User: Which surface does this 66-residue minibinder cover on the FKBP-type PPIase domain of Natranaerobius thermophilus trigger factor?

Target: GDRLVIDFEGYVDGEPIEGGQAENHNIELGSNQFIPGFEEQLVGSKPGEEKEVKVTFPEDYQNEELKGKEATFNVKVKEIKKKNLL

Starting binder: SNSGEEEEEEAKRAARALVMTMLPRAVASMSDEEIERRADMLAEGQPELARRYVIEMLREIKEKYS

Co-folded model of the target and the binder:
Amino acid sequence: GDRLVIDFEGYVDGEPIEGGQAENHNIELGSNQFIPGFEEQLVGSKPGEEKEVKVTFPEDYQNEELKGKEATFNVKVKEIKKKNLL
Amino acid sequence: SNSGEEEEEEAKRAARALVMTMLPRAVASMSDEEIERRADMLAEGQPELARRYVIEMLREIKEKYS
């Protein structure tokens, strides 16, 4: 699928997640390798778009402070790299 | 001076953020080769040190969840 380049900042209970910010993060849509709901909410995005992405960290997530918690990621879509170049 | 330690710390912080959105069960099912390919994608445009930390962190997740 398409690859998005995004900036994001994650929040739990209205507070920034420690270490939960990234610039120029690359995400491949349709990979099913990201937290459930994360990729899906970015489908159809356009460069320059800002979106609120809401997910729940899995109950078996590696970080005990985050497992099972709902998070809101403020995402800025910077670039879309199409996969089907000829 | 402390430039090496600051560079390492920033690389770890960047790697942690890049890995944070990954689903542990998906990582657990990856081969070592797939982990390296995903690290290349995740860390594109980042320092090589950050890429190495991404690989290390994904491997730790794979081992924990295997």
């Amino acid at each position: 699928g398409d690859r998005l380049v995004i900036d994001f900042e994650g929040y739990v209970d209205g507070e920034p997640i420690e270490g939960g910010q990234a610039e120029n993060h690359n995400i491949e849509l349709g990979s099913n390798q990201f937290i459930p709901g994360f990729e899906e909410q970015l489908v159809g995005s356009k460069p320059g778009e800002e979106k609120e992405v809401k997910v729940t960290f899995p109950e078996d997530y590696q970080n005990e402070e985050l497992k099972g918690k709902e998070a809101t990621f403020n995402v800025k879509v910077k670039e879309i790299k199409k996969k089907n170049l000829l | 001076s402390n430039s090496g330690e600051e560079e390492e710390e920033e690389a770890k912080r960047a790697a942690r953020a890049l890995v944070m959105t990954m689903l542990p069960r998906a990582v657990a099912s990856m081969s070592d080769e797939e982990i390296e390919r995903r690290a290349d994608m995740l860390a594109e445009g980042q320092p090589e040190l950050a890429r190495r930390y991404v690989i290390e962190m994904l491997r730790e997740i794979k081992e924990k969840y295997s």

Model: It covers the target's aromatic patch of Phe8, Phe34, Phe38, Phe57 and Phe73, along with polar neighbours such as Arg3, Gln33 and Asp60. All structures and outcomes here come from computation, without experimental testing. Each candidate mutates the template, the best binder so far.

User: Is M20W/R38N neutral for binding?

Model: No, it's predicted to be detrimental. Met20 lies against the target's phenylalanines and Arg38 pairs with target Glu28, but neither replacement can be placed reliably. Tryptophan may be too bulky.

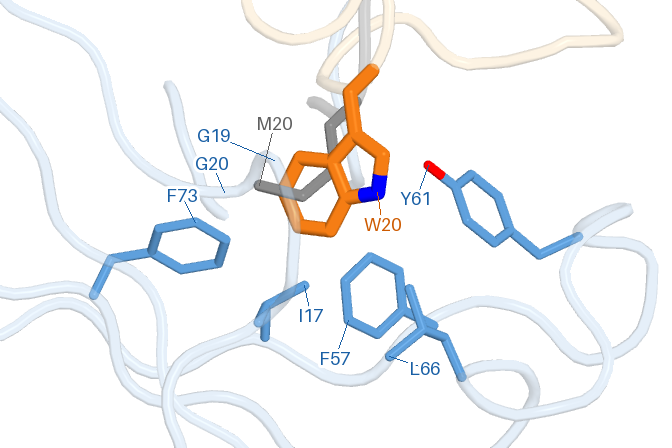
M20W near target Phe57 and Phe73, with the old side chain gray, the new orange and target residues blue. Each close-up shows one of several predicted models, with close polar atoms joined by dashes; the text follows the consensus of the predictions, so the two can differ.

User: If the template acquires T21I/L42M, which way does binding move?

Model: Upward, by prediction, making this the template. Ile21 gives up threonine's hydrogen bond to target His25 and adds Phe34 to its aromatic partners, while Met42 leaves that ring. Isoleucine plausibly suits these oily surroundings, though either mutation could be responsible.

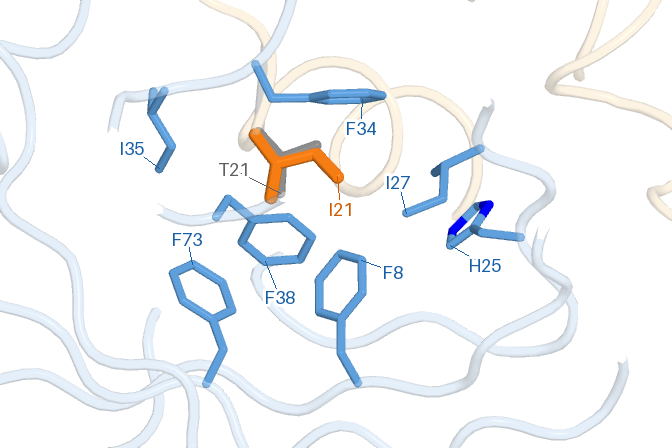
T21I among target Phe8, Phe34, Phe38 and Phe73.

User: Is M41H/I61V worth synthesizing for tighter binding?

Model: No, it's expected to bind worse. His41 hydrogen-bonds to target Arg3 but loses methionine's packing against Ile27 and Glu28, perhaps the costlier change. Binder residue 61 only grazes target Gln62 either way.

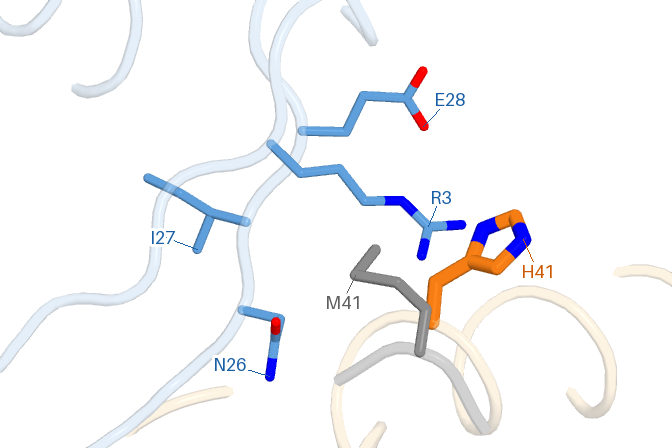
M41H beside target Arg3, Ile27 and Glu28.

User: Is R38N alone neutral?

Model: Yes, as modelled. Arginine's hydrogen bond to target Gln33 disappears and seems dispensable, which points to tryptophan as the first candidate's problem.

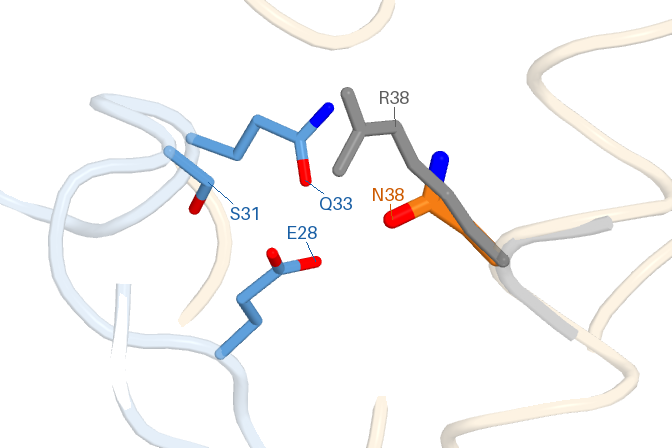
R38N near target Glu28 and Gln33.

User: Where would M22N/E44H take binding?

Model: Downward, the predictions say. Asn22 loses methionine's close fit against target Gln33 and Phe34. His44 keeps a backbone hydrogen bond to target Asn26 but forfeits the salt bridge to Arg3. Either loss could matter.

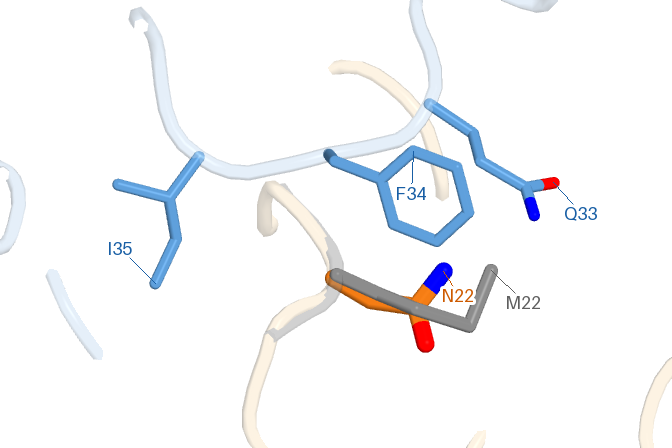
M22N beside target Gln33 and Phe34.

User: Is M22Q/R25K worth making?

Model: Probably not; predicted binding looks unchanged. Gln22 still reaches target Phe34, and Lys25 preserves the salt bridge to target Asp60, suggesting that length and charge, respectively, suffice.

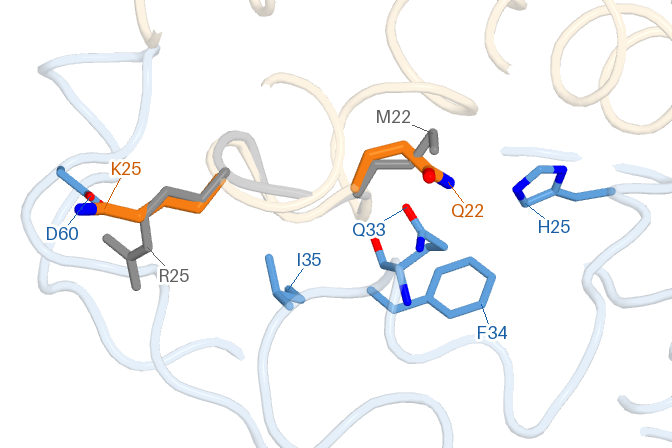
M22Q/R25K near target Phe34 and Asp60.

User: Is M20I a neutral mutation?

Model: Yes, it's computed to be neutral. Ile20 trades target Ile17 and Gly20 for Phe8 and Leu66, keeping Phe57 and the backbone hydrogen bond to Tyr61. One hydrophobic fit apparently replaces another.

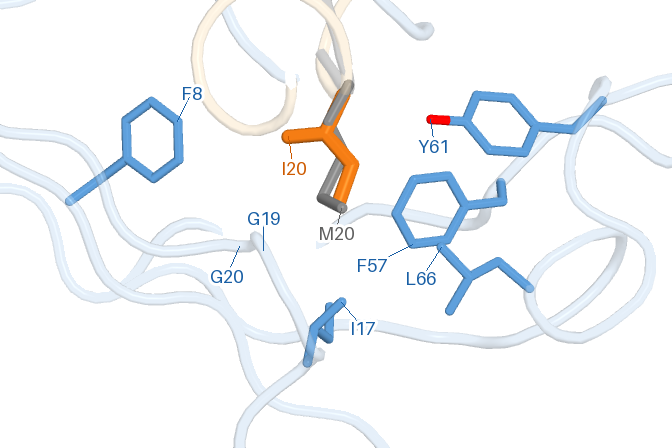
M20I among target Phe8, Phe57 and Leu66.

User: Which way would K64A move binding?

Model: Probably nowhere; the prediction stays flat. Lys64 merely brushes target Gln62, so little seems lost when alanine makes no lasting contact.

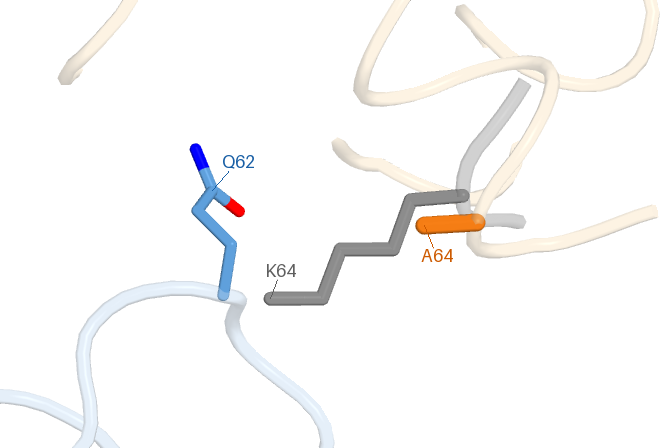
K64A near target Gln62.

User: Does R38W merit synthesis for tighter binding?

Model: Probably not; expected affinity is similar. Tryptophan rests against target Ser31, Gln33 and Phe34 but lacks arginine's hydrogen bond to Gln33. Broader contact brings no evident gain.

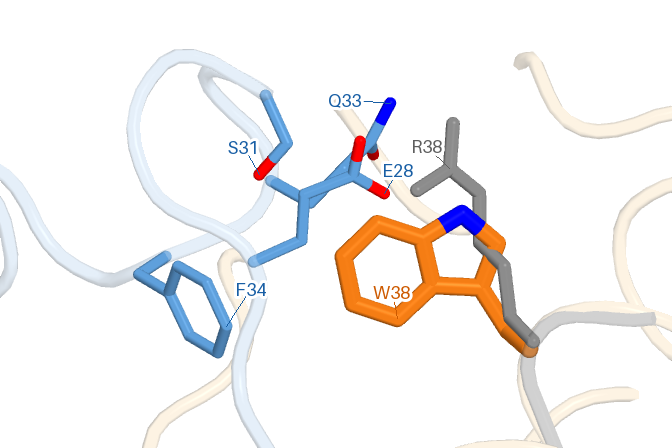
R38W beside target Ser31, Gln33 and Phe34.

User: Is E44N/Y65E neutral?

Model: No, it's predicted to be severely detrimental. Asn44 loses the salt bridge to target Arg3. Glu65 abandons tyrosine's packing against target Asp60 and Gln62 and its hydrogen bonds to their backbones, and Asp60 may repel it. The two effects can't be separated.

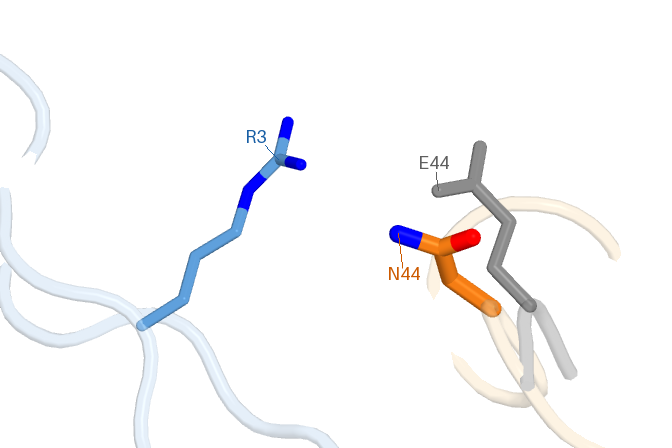
E44N near target Arg3, with the old binder laid onto the new pose.

User: Suppose the template gains R38Y/Q46G: where does binding go?

Model: Downward, as modelled. Tyr38 still lies against target Gln33, but Gly46 loses glutamine's hydrogen bonds to the target backbone at Glu23 and Asn24. Given binder position 38's tolerance, Q46G is the likelier cause.

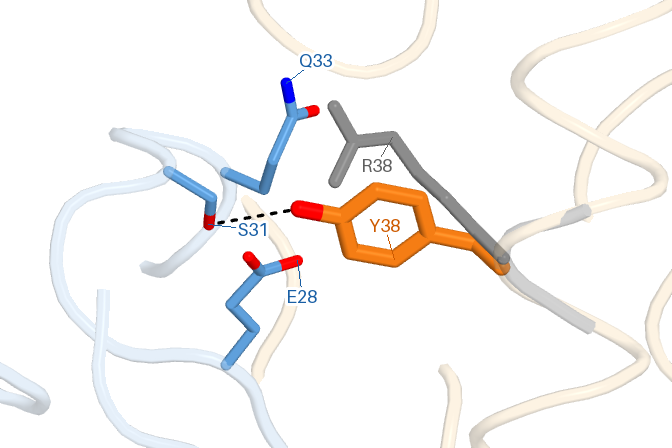
R38Y near target Glu28 and Gln33.

User: Would P24V/I61V be worth making?

Model: No, it's expected to bind far worse. Val24 keeps proline's contact with target Tyr61 and adds Gln62, Val61 remains peripheral, and binder Tyr65 loses its hydrogen bond to target Asp60. These contacts hardly explain so large a drop; proline's rigidity may matter.

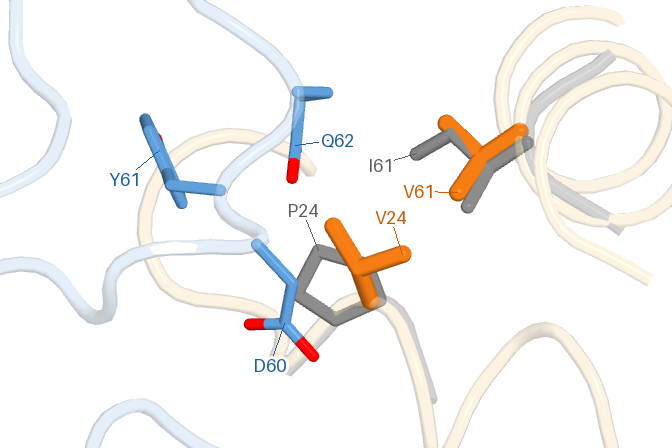
P24V/I61V near target Asp60, Tyr61 and Gln62.

User: Does A17Q leave binding unchanged?

Model: No, computed binding weakens. Ala17 sits against target Ala22, whereas glutamine contacts Gln21 and hydrogen-bonds to its backbone. Binder Gln46 also loses its bond to target Asn24, so the larger residue may disturb a close fit.

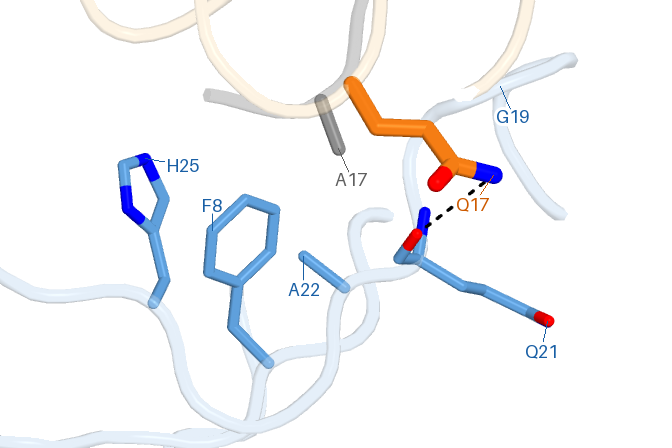
A17Q beside target Gln21 and Ala22.

User: Which direction would L18G send binding?

Model: Upward, in the predictions, and this becomes the template. Leucine presses against target His25, which glycine scarcely reaches, and binder Met20 shifts from target Ile17 and Phe57 to Phe73. Removing bulk may let the first helix settle better.

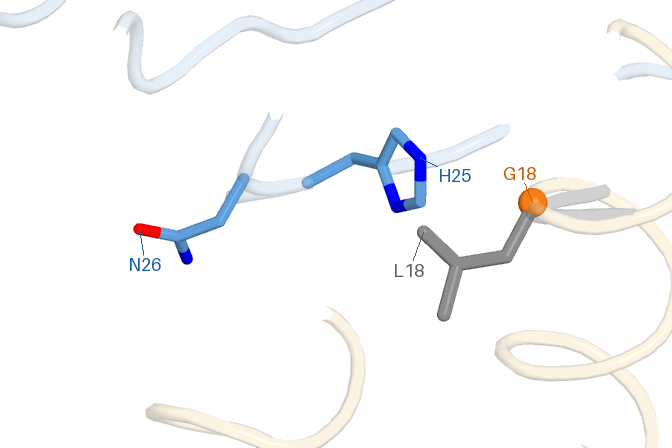
L18G near target His25 and Asn26.

User: Is M20L/R38N worth synthesizing?

Model: Yes, it's predicted to bind tighter and becomes the template. Leu20 exchanges target Gly20 for Ile17 and Phe57 while keeping Phe73. Asn38 gives up arginine's bonds to target Glu28 and Gln33. Leucine's fit probably helps, since R38N alone is neutral, albeit on an earlier template.

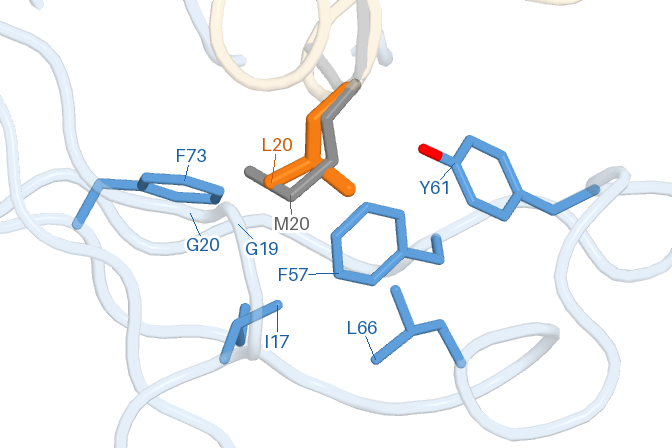
M20L among target Ile17, Phe57 and Phe73.

User: Is L23S/K64R neutral for binding?

Model: Yes, by prediction. Ser23 loses target Pro58 but keeps Phe34 and the backbone-to-backbone hydrogen bond with Gln33. Arg64 gains a bond to target Gln62's backbone. The effects may be small or may cancel.

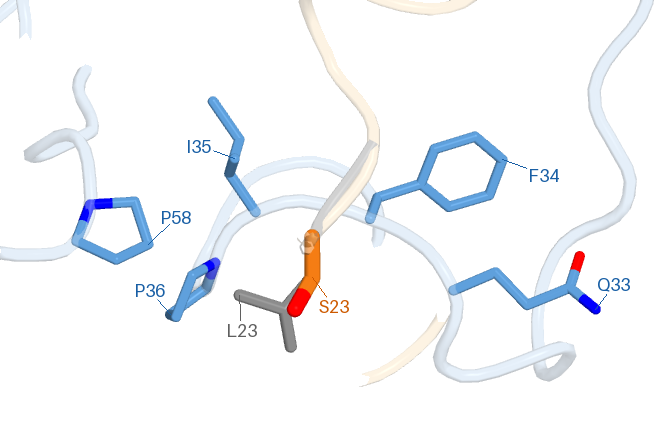
L23S near target Gln33, Phe34 and Pro58.

User: If the template takes on G18F, how does binding move?

Model: Sharply downward, as computed. Phe18 restores packing against target His25, while binder Arg16 and Met41 lose touch with target Gly19 and Asn26, respectively. Glycine outperforms both leucine and phenylalanine, suggesting that bulk here wedges the partners apart.

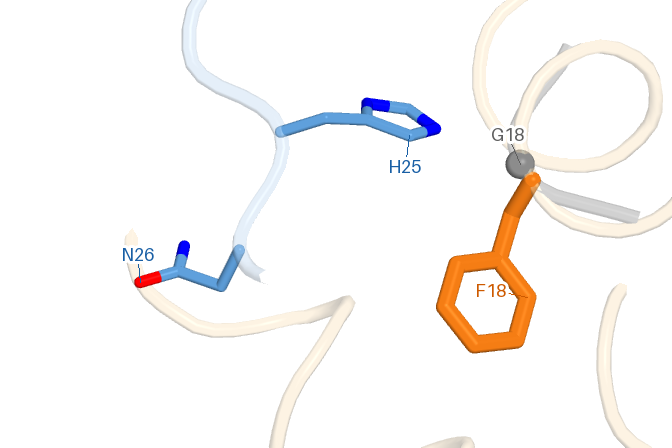
G18F beside target His25 and Asn26.

User: Which design is best overall?

Model: The one carrying L18G/M20L/T21I/R38N/L42M, which is predicted to bind far better than the start and has a confidently modelled interface.

Final binder: SNSGEEEEEEAKRAARAGVLIMLPRAVASMSDEEIERNADMMAEGQPELARRYVIEMLREIKEKYS

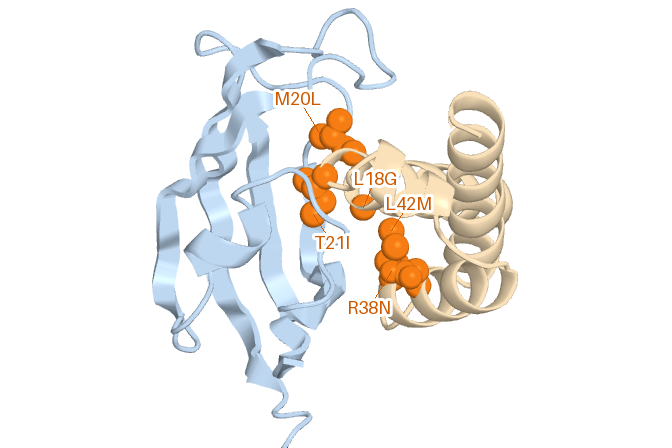
The final complex, with the target pale blue, the binder pale orange and side chains differing from the start as orange spheres.

User: What does this target want from a binder?

Model: The predictions favor aliphatic side chains, Leu20 and Ile21, against the target's aromatic patch, with small residues at binder positions 17 and 18 that presumably allow a close approach. The binder's backbone at 20, 21 and 23 hydrogen-bonds to target Tyr61, Ile35 and Gln33.

Around that core, they favor keeping the binder's long side chains at 22 and 41, rigid Pro24, acidic Glu44 opposite target Arg3, and Gln46 and Tyr65 for bonding to the target's backbone, although this evidence comes from paired mutations. Either arginine or lysine at binder position 25 pairs with target Asp60, and binder positions 38 and 64 appear tolerant.

The predictions argue against bulk at binder positions 17 and 18, probably tryptophan at 20, and replacements that sacrifice the contacts of Glu44 and Tyr65.